Side-chain replacements in a nanobody designed against a Hahella CBS-domain protein

The starting design was a nanobody of 119 residues, modelled with all three CDR loops against a largely acidic surface of a CBS-domain protein from Hahella. All structures and binding effects described here were inferred by computation rather than observed.

Target sequence: MPIYLVDAGHRIITPLSVDPRIKSVEELKSISAIHPIGPQDHGTRENFPYSGSEQESAPEGDISRLNAHDVMSSPVLYGKQDWSLDEGLSFLHEHKIRHLPVRDDQEVVGFLVERELLQAKLEQPEATLADLCAPYLMVGDDADLRRVSLVLVERDLDGALVRNVQGEVIGVLTATDILKAIAHFEVEAWA

Starting design: QVKLQESGGGLVQPGESLTLSCAVSVRDFSRTILGWYRQAPGKQREMVASITSTLRLSYLDSVKGRFTVSRDNTKNTVKLQMNSLKPEDTAIYYCNAYVRELGGSRNYWGQGTQVTVSS

Modelled complex:
């Protein structure tokens, strides 16, 4: 199961609204699909000029075949659960990130977004990151990007943690990461 | 799913004490931030006291030293001990839970309990 919620260290299966018969996804189906160029694209990679680090290629092929590993941000930078809100916000600013996985000495305990820390600073200024930790989305590194995207939209989320088959957290997958992948492919209008 | 029920309000004389109590039904009470707010007629709701899951406290300046917030994680209750009550403390007092849910935090409120301090 490549997509699930984590709450207090327990896996929770996320029901998906994306089976082919579900009519409530019509608005999502009206989004232009991204298609690879040409019939041989299944066996031919198309590299975009983008290179995040030396010699790395942009994701290739049909976006419907991309997985979480192809798009995720790495390495993961962690906050600690006993940090104050200001410590968390300062860390986000220093590293130019807006999503903060949070851990204790042994495991991931949460996944926070900058706006949640800012909201808490206004409403609950004495809170620590531990007080804000809540259920968060976990995806397998082979999770289908389209399915992950639909879960994010359905649940009004803009990010998830990515884990490998060994259970190690290996990346963060954000809405921005998905948009970058889309920007590297041709888009065909559905209408 | 999240329910808060206040009790303990009433009419008292200046200088007397009251204890407000709130029973909180929430999935993970021990990790929930709890608080008390009040609203007097014609005024905006204001925070009176809050207590985090790690027992960090905040108080409205005008009640510091007179009011004490506490929580009981075994009974899923939050209490407000109000001592040396003054007529200006007259208000509807609301229990609050600040709950971290998937996608963001949410405030949940009780129906309120009236506290009246006669002048």
């Amino acid at each position: 199961m490549p997509i699930y919620l984590v709450d207090a260290g327990h896996r929770i299966i996320t029901p998906l609204s994306v089976d082919p018969r579900i009519k409530s996804v019509e608005e999502l189906k009206s989004i232009s699909a991204i298609h690879p160029i040409g019939p041989q694209d299944h066996g031919t990679r198309e590299n975009f000029p983008y290179s995040g680090s030396e010699q790395e290629s942009a994701p290739e092929g049909d976006i419907s075949r991309l997985n979480a590993h192809d798009v995720m941000s790495s390495p993961v930078l962690y906050g600690k659960q006993d940090w104050s809100l200001d410590e968390g916000l300062s860390f986000l600013h220093e590293h130019k990130i807006r999503h903060l996985p949070v851990r204790d000495d042994q495991e991931v305990v949460g996944f926070l977004v900058e706006r949640e820390l800012l909201q808490a600073k206004l409403e609950q200024p004495e809170a620590t990151l531990a007080d804000l930790c809540a259920p968060y989305l976990m995806v397998g590194d082979d999770a289908d990007l389209r399915r992950v995207s639909l879960v994010l939209v359905e649940r009004d989320l803009d990010g998830a943690l990515v884990r490998n088959v060994q259970g190690e957290v290996i990346g963060v997958l954000t809405a921005t990461d998905i948009l970058k992948a889309i920007a590297h492919f041709e888009v065909e209008a559905w209408a | 799913q999240v329910k808060l029920q206040e009790s303990g309000g009433g009419l008292v004389q200046p200088g007397e004490s009251l204890t407000l109590s709130c029973a909180v039904s929430v999935r993970d009470f021990s990790r929930t931030i709890l608080g008390w707010y009040r609203q007097a007629p014609g005024k905006q709701r204001e925070m009176v006291a809050s207590i985090t899951s790690t027992l960090r406290l905040s108080y409205l300046d005008s009640v510091k030293g007179r009011f004490t917030v506490s929580r009981d994680n075994t009974k899923n209750t939050v209490k407000l001990q109000m001592n040396s009550l003054k007529p200006e403390d007259t208000a509807i007092y609301y229990c609050n839970a600040y709950v971290r849910e998937l996608g963001g935090s949410r405030n949940y409120w009780g129906q309120g309990t009236q506290v009246t301090v006669s002048s």

Residues were numbered sequentially along each chain, not by an antibody scheme. In CDR1, R27 formed a salt bridge with target D7, R31 hydrogen-bonded to the target backbone at C133, and I33 lay against target Q124 and D131. In CDR2, T52 and S53 met target D131, and R56 rested on target T128. In CDR3, Y98 covered target E123 and Q124, R100 paired with target E116, L102 sat among target L5, P135, R155 and L157, and S105 hydrogen-bonded to target Q119.

1. T52Y + S58T replaced a threonine resting on target D131 and a serine grazing target E126. The predicted effect on binding, judged against the starting design, was a large reduction. No reliable pose emerged, so contacts could not explain the loss.

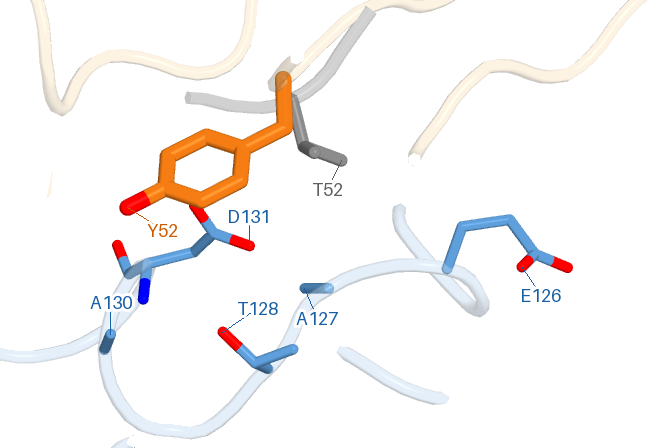
T52Y, laid onto the earlier design's pose, near target A127, T128 and D131, with the old side chain gray, the new one orange and target residues blue. Here and below, any dashes link polar atoms that lie close in one sampled model; the description keeps to bonds found in a majority of the models.

2. T52S + L102M altered the same threonine and the leucine lying against target L5, P135, R155 and L157. The pair was evaluated for its effect on binding, and the computed call was strongly unfavorable. Again the binder could not be placed reliably. Both variants had lost T52, suggesting that its shape mattered, although neither isolated it.

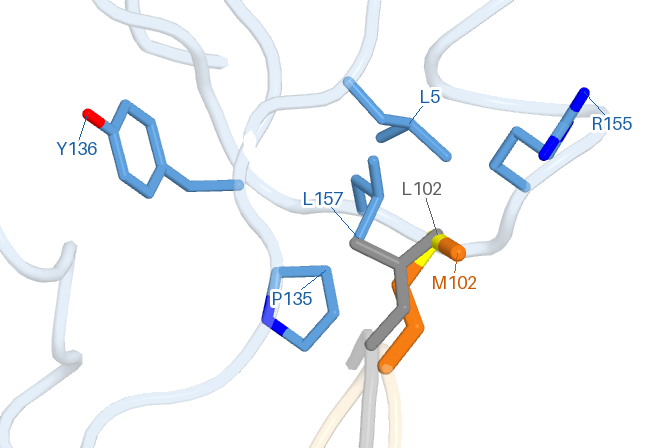
L102M beside target L5, P135, R155 and L157.

3. R100M + S105P removed an arginine that paired with target E116 and contacted L132 and A134, and a serine bonded to target Q119. Binding was modelled for the pair, which helped it, and this variant became the working design. M100 kept the packing against target L132 and A134, P105 rested on target Q119, and binder T52 and T54 gained packing. Methionine may have suited the nonpolar patch, or proline may have stiffened CDR3.

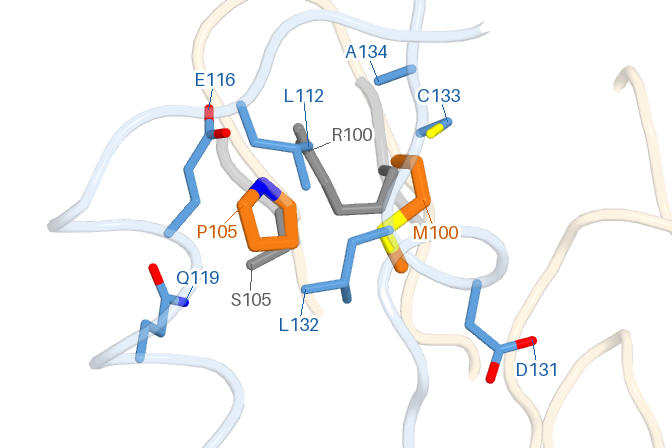
R100M + S105P with target E116, Q119, L132 and A134.

4. S53P replaced a serine hydrogen-bonded to target D131. Its predicted effect, judged against the working design, was an improvement, and it was carried forward. Proline packed against D131 instead, and its ring perhaps held CDR2 in a binding conformation, repaying the lost bond.

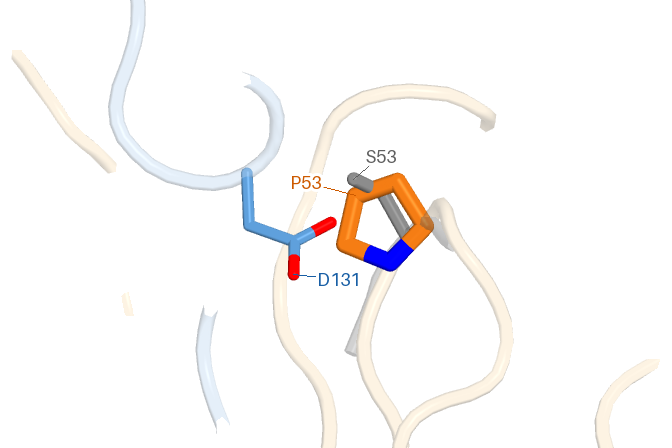
S53P beside target D131.

5. Y98F removed the hydroxyl from a tyrosine that hydrogen-bonded to target E123 and lay across E123 and Q124. The computed call on binding was neutral, and tyrosine was retained. Phenylalanine preserved the packing, implying that the ring mattered more than the hydrogen bond.

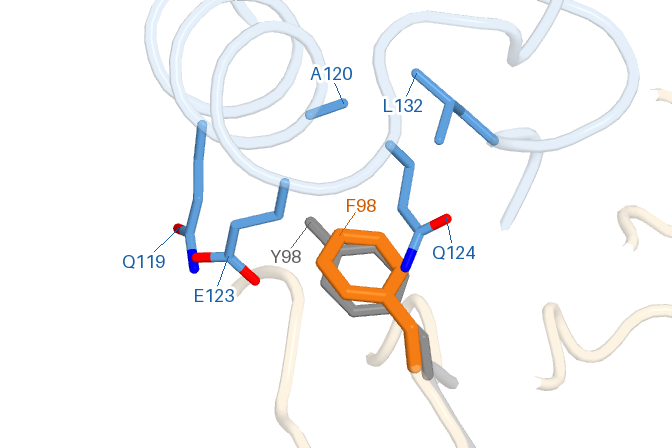
Y98F beside target E123 and Q124.

6. T54V + G104R changed a threonine bonded to target D131 through both backbone and side chain, and a glycine at the edge of target E116. The pair greatly hurt predicted binding and was dropped. V54 lost the side-chain bond, R104 formed a salt bridge with target D156, and target D7 lost binder R27 while the like-charged binder D28 drew close. The missing hydroxyl or a distorted CDR3 could have outweighed the new bridge.

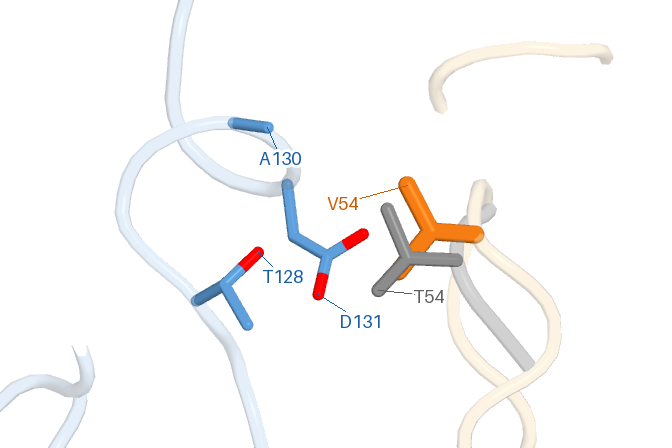
T54V near target T128, A130 and D131.

7. S58Y + G103R replaced two residues in marginal contact, the serine with target E126 and the glycine with target E116 and L157. The predicted effect on binding was an improvement, and both entered the working design. Y58 remained peripheral, whereas R103 hydrogen-bonded to the backbone of target R155 and lay along R155 and D156. Arginine was thus the likelier contributor, although it was not tested alone.

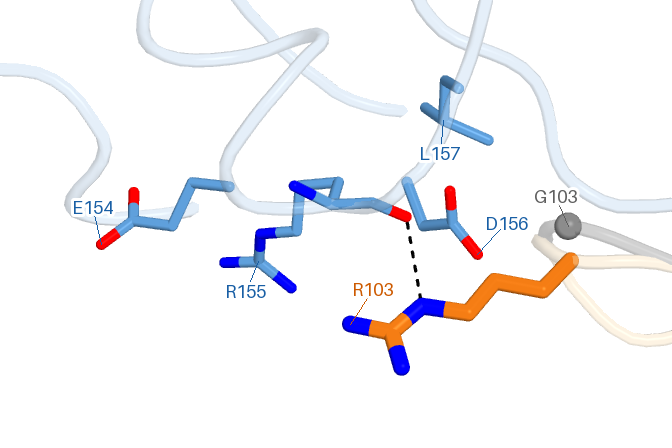
G103R beside target E154, R155, D156 and L157.

8. G104V altered only the glycine that grazed target E116. The computed call on binding was unfavorable, and glycine stayed. Valine found no stable partner, and binder R31, M100 and R103 each lost a contact. The loop probably needed glycine's flexibility or small size to position its neighbours.

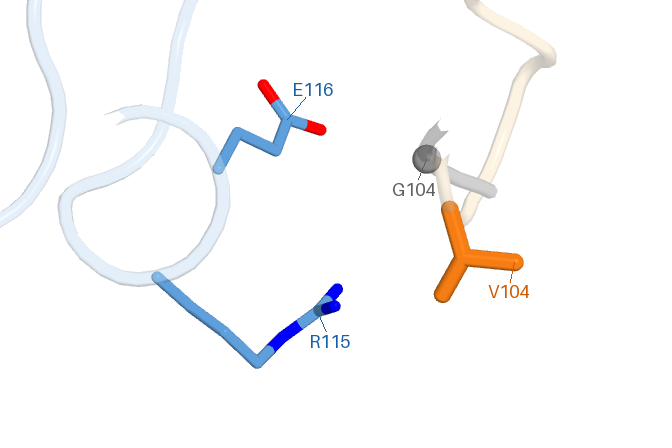
G104V near target R115 and E116.

9. M100R + R103G restored two starting residues, removing the methionine on target E116, L132 and A134 and the arginine on target R155 and D156. Binding was modelled for this reversal, which hurt it severely. R100 bonded to the target backbone at C133 without regaining its salt bridge, and G103 made only glancing contact. The result supported the earlier replacements without separating them.

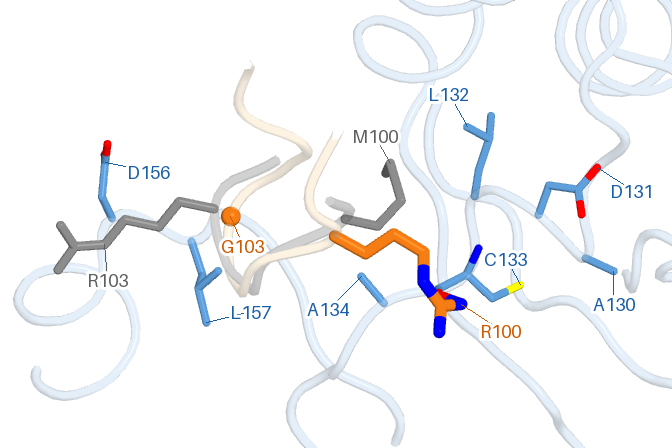
M100R + R103G with target L132, C133, A134 and D156.

10. R31K + Y98Q replaced an arginine that now engaged target D7, A8 and the C133 backbone, and the tyrosine on target E123 and Q124. The predicted effect on binding was a large reduction. The pose shifted, K31 had no lasting contact, and Q98 bonded to target E123 without the ring's packing. Preserving charge and hydrogen bonding was apparently insufficient.

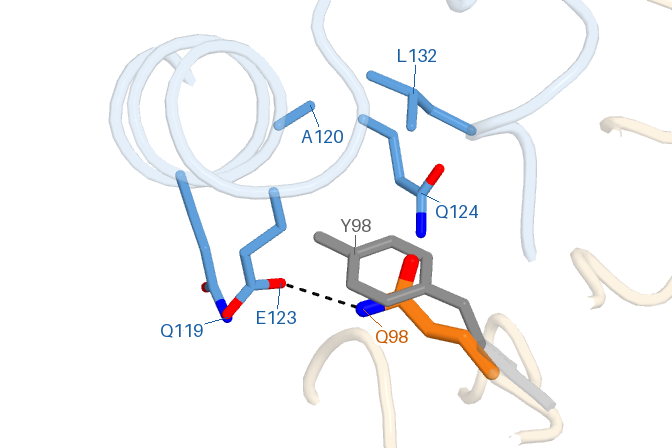
Y98Q beside target E123 and Q124.

11. S50A removed a hydroxyl bonded to target Q124. It was evaluated for binding, and the computed call was strongly unfavorable. The binder moved, leaving A50 in faint contact with target F185, and R31 lost its bonds to target D7 and C133. This small polar contact probably helped fix the orientation of the whole nanobody.

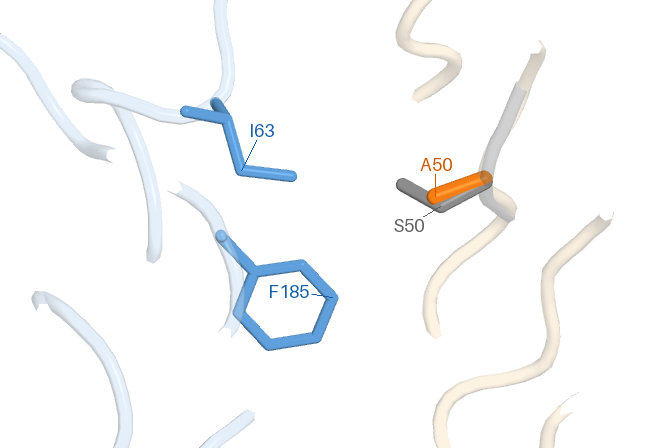
S50A, with the old binder laid onto the new pose, near target I63 and F185.

12. Y58K + M100K replaced the tyrosine skirting target E126 and the methionine on target E116, L132 and A134. The pair hurt predicted binding badly. K58 reached target P125 and E126, and K100 formed a salt bridge with target E116, but binder S50 lost its bond and binder D28 approached target D7. As with arginine, a charge at position 100 may have been a poor trade, although K58 could also have been responsible.

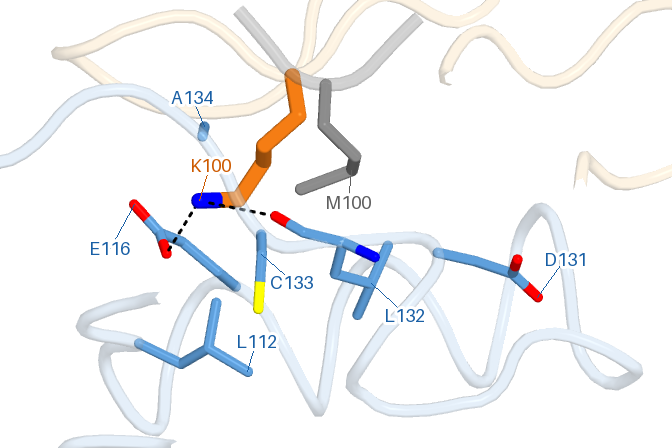
M100K among target E116, L132 and A134.

13. R31N removed the arginine's salt bridge to target D7, packing against A8 and bond to the C133 backbone. Its predicted effect, judged against the working design, was a reduction in binding. Asparagine merely brushed target A8 and was presumably too short to span these partners.

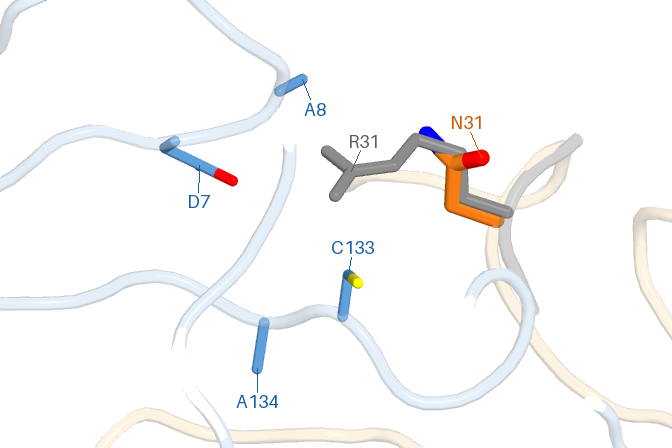
R31N near target D7, A8 and C133.

14. R31M + T54N changed the same arginine and the threonine doubly bonded to target D131. The computed call on binding was strongly unfavorable. M31 scarcely reached the target, N54 lost the backbone bond to target D131, and binder S50 released target Q124. Weakening two polar anchors together probably explained the loss.

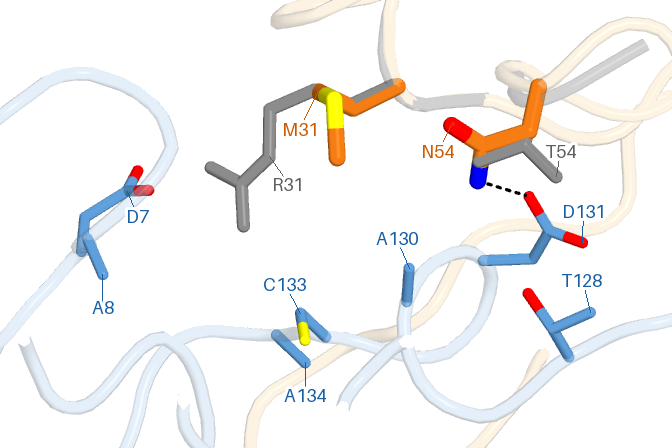
R31M + T54N with target D7, A8, D131 and C133.

15. Y98S removed the ring lying on target E123 and Q124. Binding was modelled for this replacement, which hurt it. Serine made no persistent contact, and binder R56 and P105 also lost interactions. Given that phenylalanine had been tolerated, the missing ring was the likely cause.

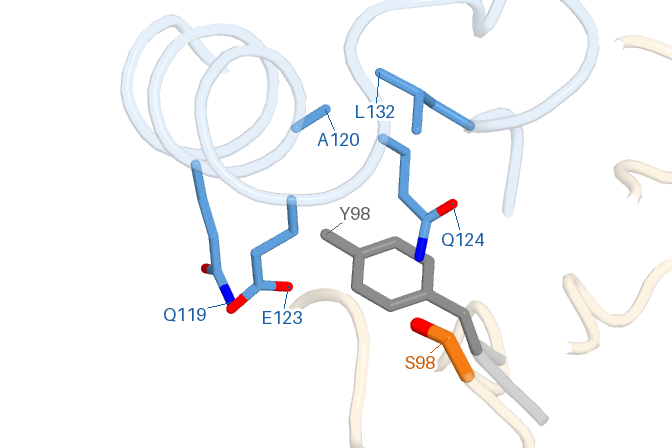
Y98S beside target E123 and Q124.

16. N96D + L102F replaced an asparagine just reaching target Q124 and the leucine on target L5, P135 and L157. The predicted effect on binding was a reduction. Both positions kept their partners, while binder R103 traded its bond to target R155 for a salt bridge with target D156. The contacts gave no clear explanation, though extra bulk or an acid near this acidic surface may have contributed.

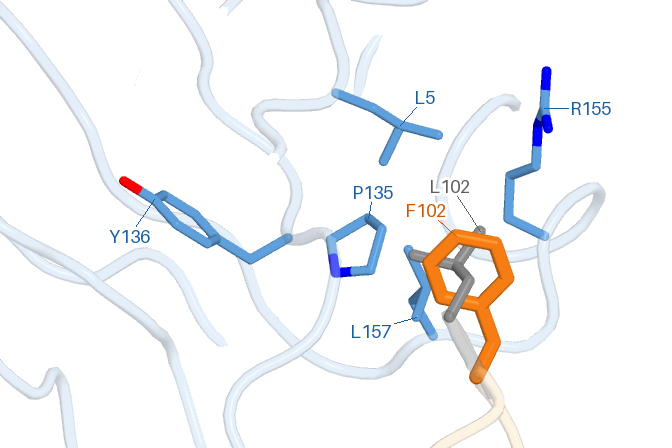
L102F beside target L5, P135 and L157.

17. I33N + G104N changed the isoleucine on target Q124 and D131 and the glycine near target E116. The computed call on binding was strongly unfavorable. N33 bonded to the target backbone at D131 and N104 to target R115, but binder Y98 and R103 lost their hydrogen bonds. The new bonds apparently could not compensate for reduced nonpolar packing or the loss of glycine.

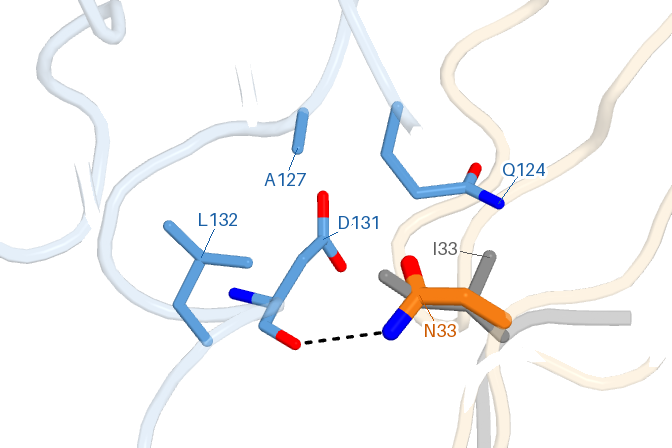
I33N near target Q124 and D131.

The best design overall was variant 7, which carried S53P + S58Y + R100M + G103R + S105P. It was predicted to bind far better than the starting design, with a confidently modelled interface.

Final design: QVKLQESGGGLVQPGESLTLSCAVSVRDFSRTILGWYRQAPGKQREMVASITPTLRLYYLDSVKGRFTVSRDNTKNTVKLQMNSLKPEDTAIYYCNAYVMELRGPRNYWGQGTQVTVSS

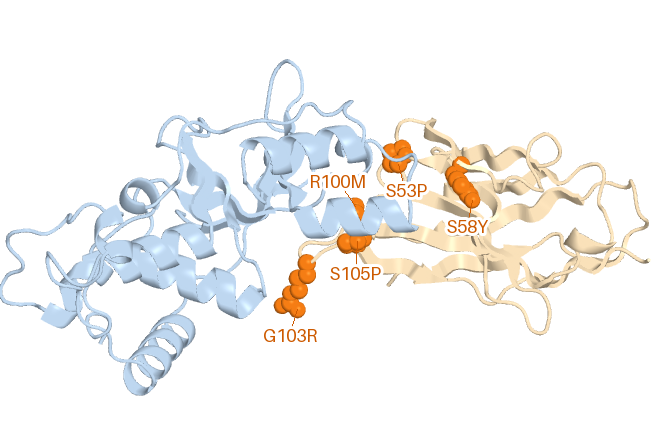
The final complex, with the target pale blue, the binder pale orange and side chains that differ from the start as orange spheres.

The predictions favored a binder with specific polar anchors: arginine at 31 for target D7 and the C133 backbone, and serine at 50 for target Q124. Around target D131 they favored proline at 53 and, on evidence from paired replacements, threonines at 52 and 54 and isoleucine at 33. In CDR3 they favored an aromatic ring at 98 over target E123 and Q124, and glycine at 104. Paired replacements also supported methionine at 100 on target L132 and A134, leucine at 102 on target L5, P135 and L157, arginine at 103 along target R155 and D156, and proline at 105. The predictions weighed against shortening the anchors, removing the ring at 98, adding a side chain at 104 and, less certainly, placing a positive charge at 100. Although the surface was acidic, new salt bridges brought no predicted gain in variants that lost established contacts.